The target is RcsD from Fundidesulfovibrio, a phosphotransferase; the chain used here may be one domain of the full protein. Proteins of this family pass phosphoryl groups along bacterial signalling pathways.

Target sequence: MVANLVDMAKLVERMEGDQDLINEVFDMFVEEAPARRVKFQAALAGQDAQAVVMLAHSLKGASGTLHCEPLRQACFELEHAARAADQEQVSALTPPVLDLLEKTAAWMAAYRKQGA

The site was a helical surface with three kinds of character. Acidic residues were plentiful: Glu13, Glu16, Glu24, Glu31 and Glu32. Between them lay greasy side chains, including Met15, Leu21, Val25, Met28 and Leu66. A third region held His57, Gly61, Ala62, Gly64 and Thr65, where small residues left the surface open to close approach. Arg14 and Lys39 added some positive charge.

The binder was a 71-residue miniprotein that met this site with two helices. Helix 1 carried Glu9, Asp12, Trp13 and Leu17; helix 2 carried Lys34, Ile37, Arg40, Leu41, Val44 and Phe45, followed by Arg47 and Arg51.

Starting binder sequence: NQPDRPAEEAVDWYEALMRDALADGKDPSIVERKRSIFRRLLDVFGRDRRRNRLRRRRRRRSHHHRRSRRQ

Folding the sequences together gives this model.
């Protein structure tokens, strides 16, 4: 769906080519993704907009740190809707965030397997 | 001039993770591993900020940008 889930050129440049660090943060992101998905789904089912604010804010920070711009943008929009307590928008914007989360984590895992 | 977004984003990420871990009573060894990774991230971003402007004796002089690290 999106063409560039992780901007590796920018990420490598900002981390000064520290591949060990990149690998560790990718592993952490991938390991956290299932729990983030479960928590988002629970917050949506409970119509807990405050929980969505906190979950979207955290994922926005992680995706921004790793130059995952499509995911970061989707989290920014979801966080905004959640802060406004706009439950219709929260319900509409959460599934795209979860889809991008899954695809971004899968991309990182695949990158790691290629020996990068 | 511009804010250092990579460091701010990393701090937001870590603070949220630590808040969740403390609330959930997570294993201290898992917390320590994440702290080590985060410290390395901040060191990388902190070096970049120091070279550019933050913590400069010149403050925000801007007429002599230090020859930026890399293009």
């Amino acid at each position: 769906m999106v063409a560039n889930l992780v901007d590796m050129a920018k990420l490598v440049e900002r981390m000064e080519g520290d591949q060990d660090l990149i690998n560790e943060v990718f592993d952490m992101f991938v390991e956290e993704a299932p729990a983030r998905r479960v928590k988002f789904q629970a917050a949506l089912a409970g119509q807990d907009a405050q929980a969505v604010v906190m979950l979207a804010h955290s994922l926005k920070g992680a995706s921004g740190t790793l130059h995952c711009e499509p995911l970061r943008q989707a989290c920014f929009e979801l966080e905004h809707a959640a802060r406004a307590a706009d439950q219709e928008q929260v319900s509409a914007l959460t599934p795209p965030v979860l889809d991008l989360l899954e695809k971004t984590a899968a991309w990182m895992a695949a990158y790691r397997k290629q020996g990068a | 001039n511009q804010p250092d977004r990579p460091a701010e984003e990393a701090v937001d990420w870590y603070e949220a993770l630590m808040r969740d871990a403390l609330a959930d009573g997570k294993d201290p060894s898992i917390v320590e591993r994440k702290r080590s990774i985060f410290r390395r991230l901040l060191d990388v971003f902190g070096r970049d900020r120091r070279r550019n402007r933050l913590r400069r004796r010149r403050r925000r002089r801007s007429h002599h940008h230090r020859r930026s690290r890399r293009q």

Nothing here was measured in a laboratory: the structures were computed, and each effect was judged from a structure prediction model's own confidence in the interface. Each variant was compared with the incumbent, the best design up to that point.

## Variant 1: Arg40Ile + Val44Glu

This pair was predicted to bind more weakly than the starting design, which stayed the incumbent. On helix 2, the binder's Arg40 had formed salt bridges with target Asp18 and Glu24 and lain against Leu21, while Val44 had rested on Met15. The variant's pose was too uncertain to show what replaced those contacts. A likely reason is charge: one mutation removed a positive side chain and the other added a negative one, both facing an acidic part of the target.

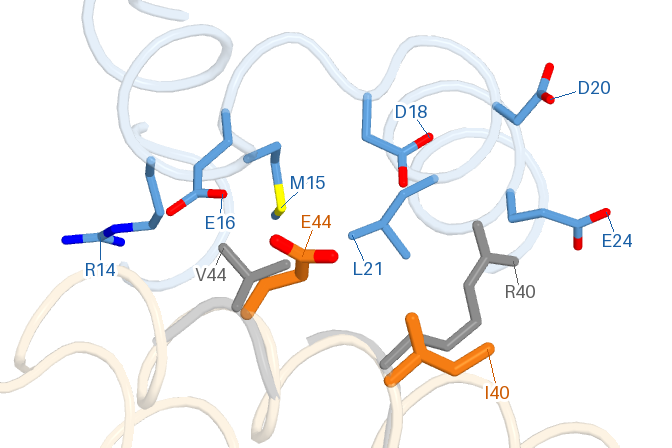
Arg40Ile and Val44Glu near target residues Arg14, Met15, Glu16, Leu21 and Glu24, with old side chains in gray, new ones in orange and the target in blue. The close-ups each come from a single predicted structure, whose polar contacts are dashed; only those that persist from model to model count as bonds in the text.

## Variant 2: Asp12Glu + Leu41Glu

The double mutation was predicted to destabilize the complex severely, and the incumbent was kept. Asp12, on helix 1, had sat against target His57. Leu41, on helix 2, had filled a greasy patch made by Met15, Leu21 and Val25. No reliable pose came back for the variant. Putting a charged glutamate among nonpolar side chains probably carried a cost, but the longer acid at position 12 changed too, so the blame cannot be divided.

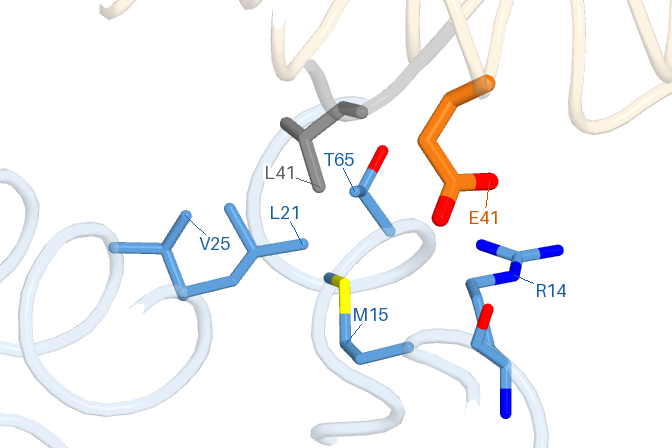
Leu41Glu beside target residues Met15, Leu21 and Val25.

## Variant 3: Arg19Ile + Lys34Met

These mutations were predicted to be tolerated, with no clear gain or loss, so the incumbent did not change. Arg19, on helix 1, lost its contact with target Met54. On helix 2, Met34 still covered Met28, as Lys34 had, and the binder's Val44 picked up a contact with Glu16. Lys34 had made no salt bridge in this design, which may be why an uncharged side chain of similar length could stand in for it.

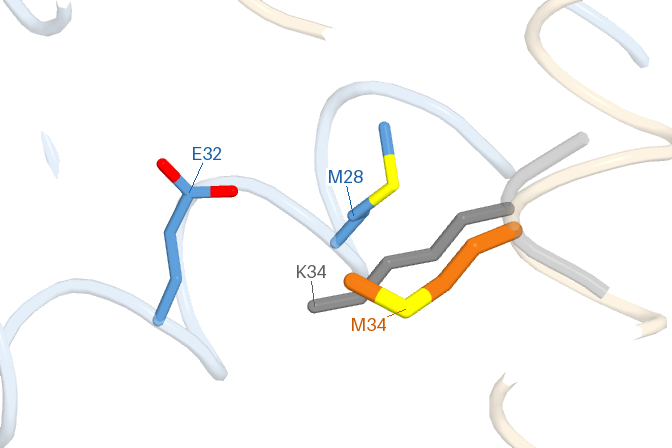
Lys34Met near target residues Met28 and Glu32.

## Variant 4: Leu17Tyr + Gln71Lys

The modelled interaction was about as strong as before, and the incumbent stayed. Leu17, on helix 1, had leaned on target Glu32; Tyr17 made only slight contact with it. Position 71, in the loose tail, had no lasting contact with either residue. Ile37 also lost its contact with Met28. The swap at 17 exchanged one modest contact for another, which fits the flat result.

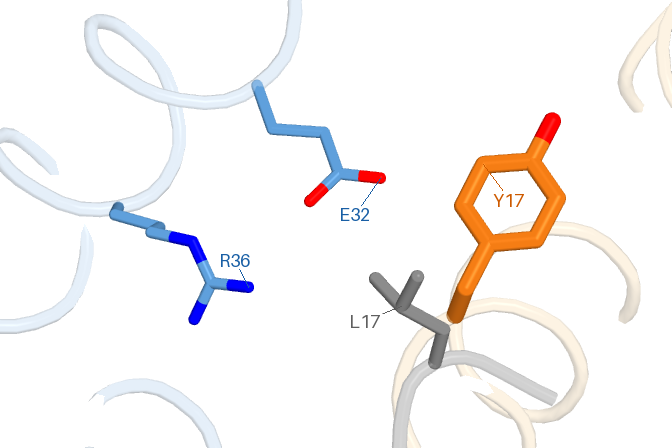
Leu17Tyr near target residues Glu32 and Arg36.

## Variant 5: Glu9Gln + Val44Asn

Here too the prediction barely moved, and the incumbent was retained. Gln9, on helix 1, lay against target Gly61 and Gly64 just as Glu9 had, and Asn44, on helix 2, kept the contact with Met15. Both new side chains were close in size to the old ones, which probably explains why the contacts survived.

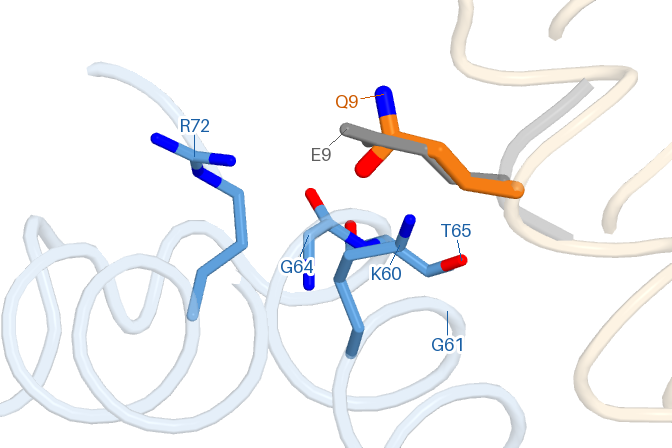
Glu9Gln over target residues Gly61, Gly64 and Thr65.

## Variant 6: Ile37Lys + Gln71Lys

This variant was predicted to be heavily damaging, and it was dropped. Ile37, on helix 2, had packed between target Glu24 and Met28; with lysine there, the model no longer settled on a trustworthy pose. Gln71Lys had been harmless alongside another mutation, so suspicion falls on Ile37Lys, though it was never tried alone. A charged side chain is probably a poor substitute for a greasy one against Met28, even with Glu24 close by.

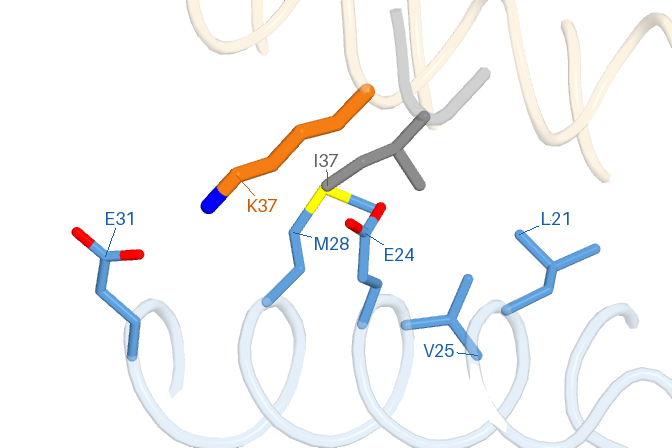
Ile37Lys near target residues Leu21, Glu24, Val25 and Met28.

## Variant 7: Leu41Tyr + Arg51Tyr

The complex was predicted to be strongly destabilized, leaving the incumbent in place. Leu41 had touched Met15, Leu21 and Val25 on the target, and Arg51, further along helix 2, had formed a salt bridge with Glu16. The variant gave no dependable pose. Tyrosine cannot replace arginine's positive charge opposite Glu16, and its bulk may also have been hard to fit at position 41; the two effects cannot be separated.

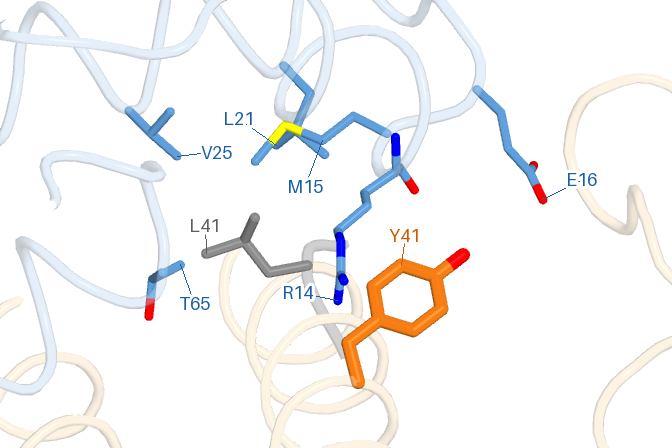
Leu41Tyr near target residues Met15, Leu21 and Val25, with the variant laid onto the earlier design's pose.

## Variant 8: Ile37Val + Phe45Arg

Together these were predicted to bind more weakly, so the incumbent held. Ile37 had met Glu24 and Met28, and Phe45, also on helix 2, had covered target Thr65. No clear pose emerged to show the new arrangement. Ile37Val was a small trim, whereas Phe45Arg replaced an aromatic ring with a charge, so the second was perhaps the costlier change, but the pair does not prove it.

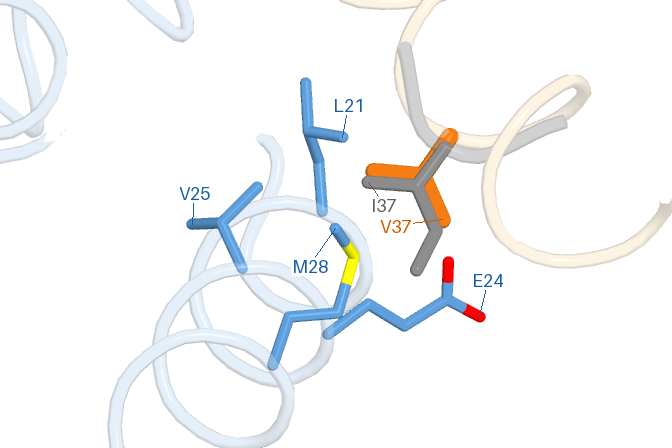
Ile37Val near target residues Leu21, Glu24, Val25 and Met28.

## Variant 9: Glu9Asp

This single mutation was predicted to stabilize the complex by a plain margin, and the variant became the new incumbent. Asp9 still rested on target Gly61 and Gly64. Elsewhere, the binder's Asp4 gained a salt bridge with Arg14, and Val44 gained a contact with Glu16. The shorter acid kept the negative charge while taking less room, which may have let the helix settle better over the glycines.

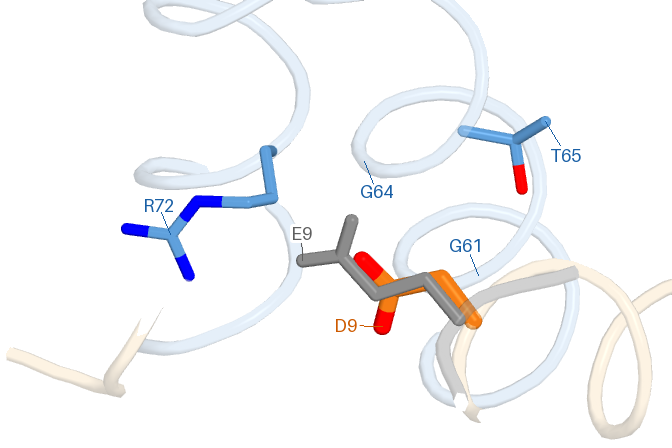
Glu9Asp over target residues Gly61, Gly64 and Thr65.

## Variant 10: Leu17Thr + Leu41Ala

The pair was predicted to be advantageous, again plainly, and was carried forward as the incumbent. Thr17 formed a hydrogen bond to target Glu32, where Leu17 had only packed; a polar side chain plausibly suits an acid better. Lys34 gained salt bridges with Glu31 and Glu32. In contrast, Ala41 kept only a light touch on Leu21, and Trp13 lost contacts with Val25 and Glu32. The contacts do not show why giving up so much at position 41 was acceptable, nor which mutation brought the gain.

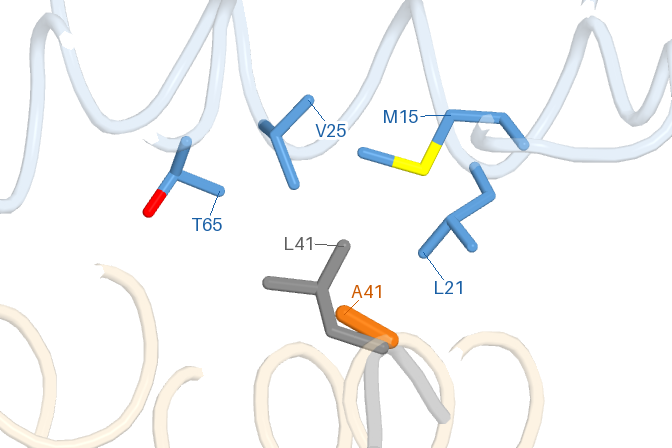
Leu41Ala near target residues Met15, Leu21 and Val25.

## Variant 11: Asp9Gln + Lys34Phe

The modelled interaction became weaker, and the incumbent was kept. Gln9 still lay on Gly61 and Gly64. Phe34 packed on Met28, Glu31 and Glu32, but Lys34's salt bridges with those two acids were gone. Trp13 also lost Phe29, and Arg19 lost Met54, while Ile37 gained Val25. An aromatic ring cannot neutralize acidic neighbours, a likely part of the loss, though the change at position 9 may have contributed.

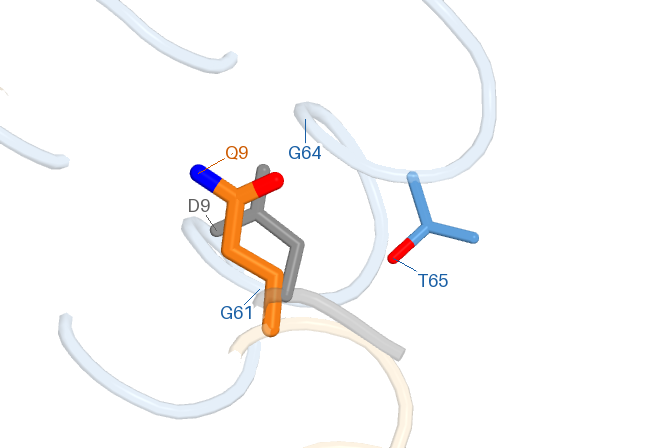
Asp9Gln over target residues Gly61, Gly64 and Thr65.

## Variant 12: Asp12His

Alone, this mutation was predicted to be severely damaging, and it was not kept. Yet His12 showed the same listed contacts as Asp12: packing against target His57 and a hydrogen bond to it. The contacts therefore do not explain the drop. One possibility is that the loss of aspartate's negative charge mattered next to the target's histidine.

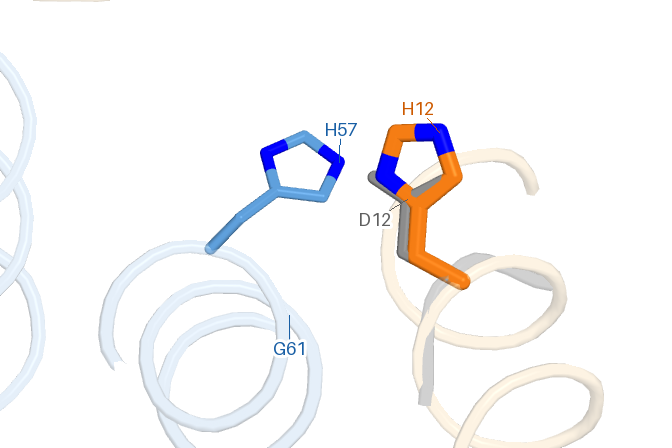
Asp12His beside target residues His57 and Gly61.

## Variant 13: Ala10Leu

The mutation was predicted to be tolerated, with no real shift, and the incumbent stood. Position 10, on helix 1, met target Thr65 through a hydrogen bond from the binder's backbone, which remained after the change. Ile37 gained a contact with Met28. Because the key contact did not involve the side chain, a larger one probably made little difference.

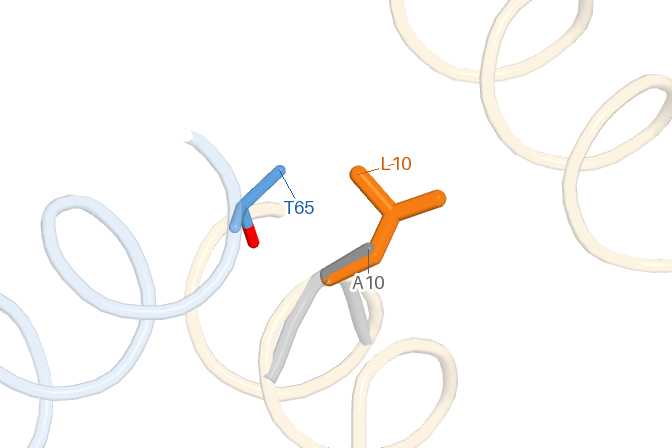
Ala10Leu near target residue Thr65.

## Variant 14: Val44Ala + Asp48Gln

This pair was predicted to bind more tightly, by a plain margin, and became the incumbent. Ala44 kept its contact with Glu16 but gave up Met15. At position 48, on helix 2, aspartate's slight contact with Glu16 became glutamine's slight contact with Glu13. Contacts were lost elsewhere: Ala16 with Ser58, Arg19 with Met54, and Lys34 with Glu32. Removing a negative charge near two target acids may have helped, although the trial does not isolate either mutation.

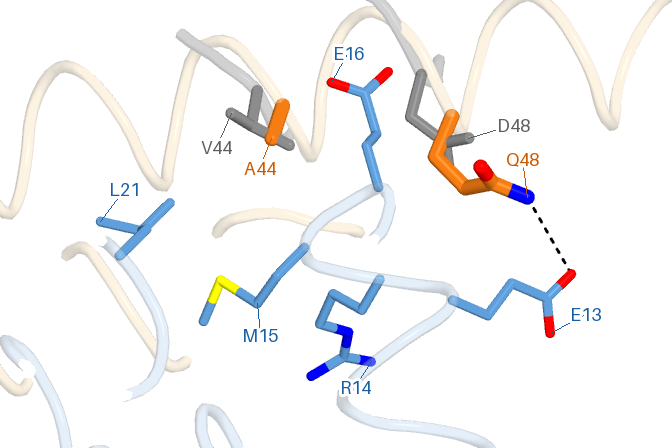
Val44Ala and Asp48Gln near target residues Glu13, Met15 and Glu16.

## Variant 15: Trp13Phe

The complex was predicted to be greatly destabilized, so the incumbent remained. Trp13, on helix 1, had spanned target Met28, Phe29, Ala62, Thr65 and Leu66 and formed a hydrogen bond to Glu32. Phe13 kept only Met28 and Ala62. The hydrogen bonds from Ala10's backbone to Thr65 and from Thr17 to Glu32 also vanished, despite new contacts on helix 2. Phenylalanine is smaller and lacks tryptophan's polar group, which probably accounts for much of the loss.

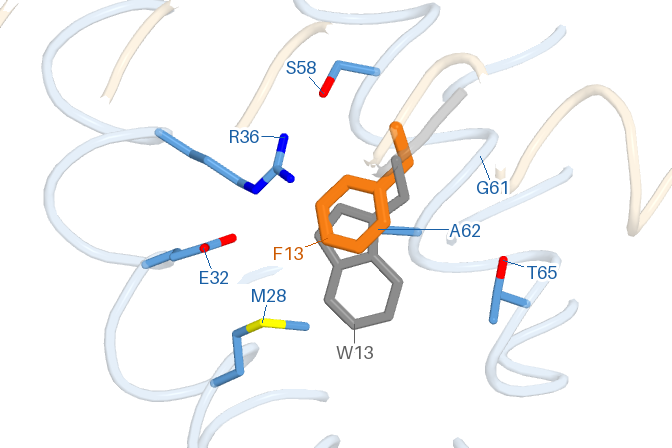
Trp13Phe near target residues Met28, Glu32, Ala62 and Thr65.

## Variant 16: Pro3Leu + Ala10Leu

No clear change was predicted, and the incumbent was left as it was. Position 3, in the leading loop, had no lasting target contact before or after. Leu10 again preserved the backbone hydrogen bond to Thr65, which fits a position where the side chain matters little.

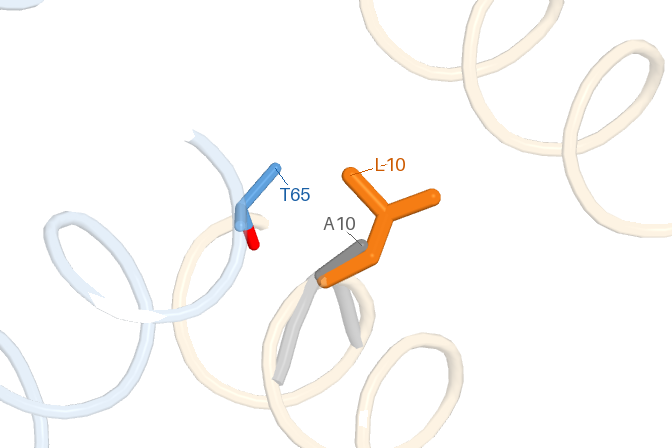
Ala10Leu near target residue Thr65.

## Variant 17: Gln2Glu

This mutation was predicted to be tolerated, neither better nor worse in any clear way, and was not adopted. Gln2, in the same loop, had no steady partner; Glu2 made only faint contact with target Arg72 and Phe76. An opposite charge near Arg72 could have been useful, but so slight a contact probably had little effect.

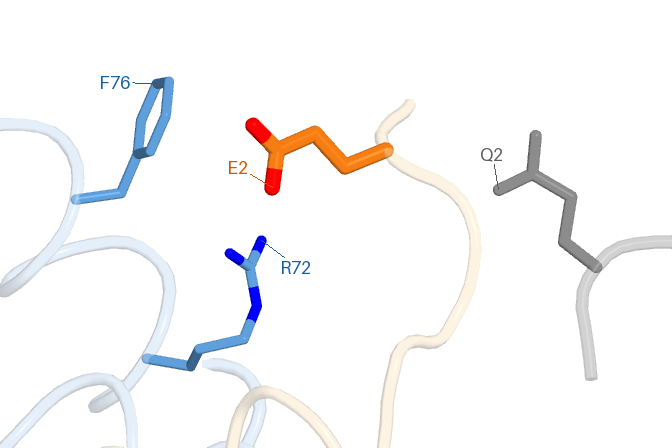
Gln2Glu near target residues Arg72 and Phe76, with the old binder laid onto the new pose.

## The final design

The best design was the incumbent set by Val44Ala + Asp48Gln. It also carried Glu9Asp, Leu17Thr and Leu41Ala, and was predicted to bind far more tightly than the starting design.

Final binder sequence: NQPDRPAEDAVDWYEATMRDALADGKDPSIVERKRSIFRRALDAFGRQRRRNRLRRRRRRRSHHHRRSRRQ

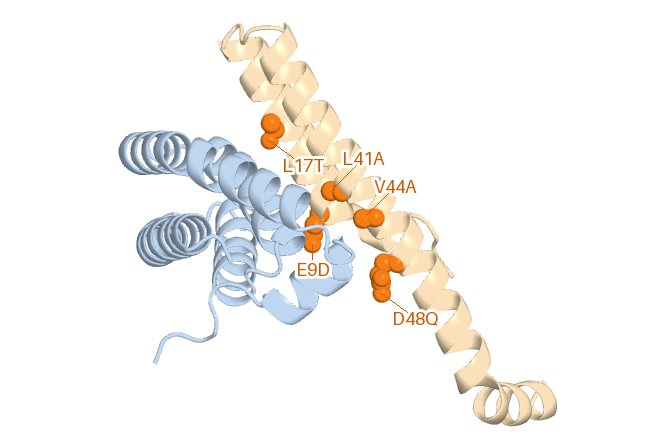
The whole final complex, with the target in pale blue, the binder in pale orange and the side chains that differ from the start as orange spheres.

## What this target wants from a binder

The predictions favored a helix 1 built around Trp13, whose large aromatic side chain reached both greasy residues and Glu32; phenylalanine was a poor replacement. Asp12 belonged opposite His57, since histidine there was strongly disfavored. At position 9, over the glycines, a short acid looked best. Threonine at 17 suited Glu32, although its benefit was only seen together with Leu41Ala.

Helix 2 faced most of the acids, and there the predictions favored positive charge: Arg33 and Arg40 toward Glu24, Lys34 toward Glu31, and Arg47 and Arg51 toward Glu16. Arg33 and Arg47 were never varied, and the others were changed only in pairs. Position 37 appeared to need a greasy side chain, and Phe45 was probably worth keeping. Small alanines at 41 and 44 appeared in improved designs, but always with a partner mutation.

The main things to avoid were shrinking Trp13, losing the acid at 12, and adding negative charge to helix 2 where it faces the target's acids. Glutamate or tyrosine at 41 and lysine at 37 also looked risky, though each was tested only in company. Positions 2, 3, 10 and 71 offered little leverage in the changes tried.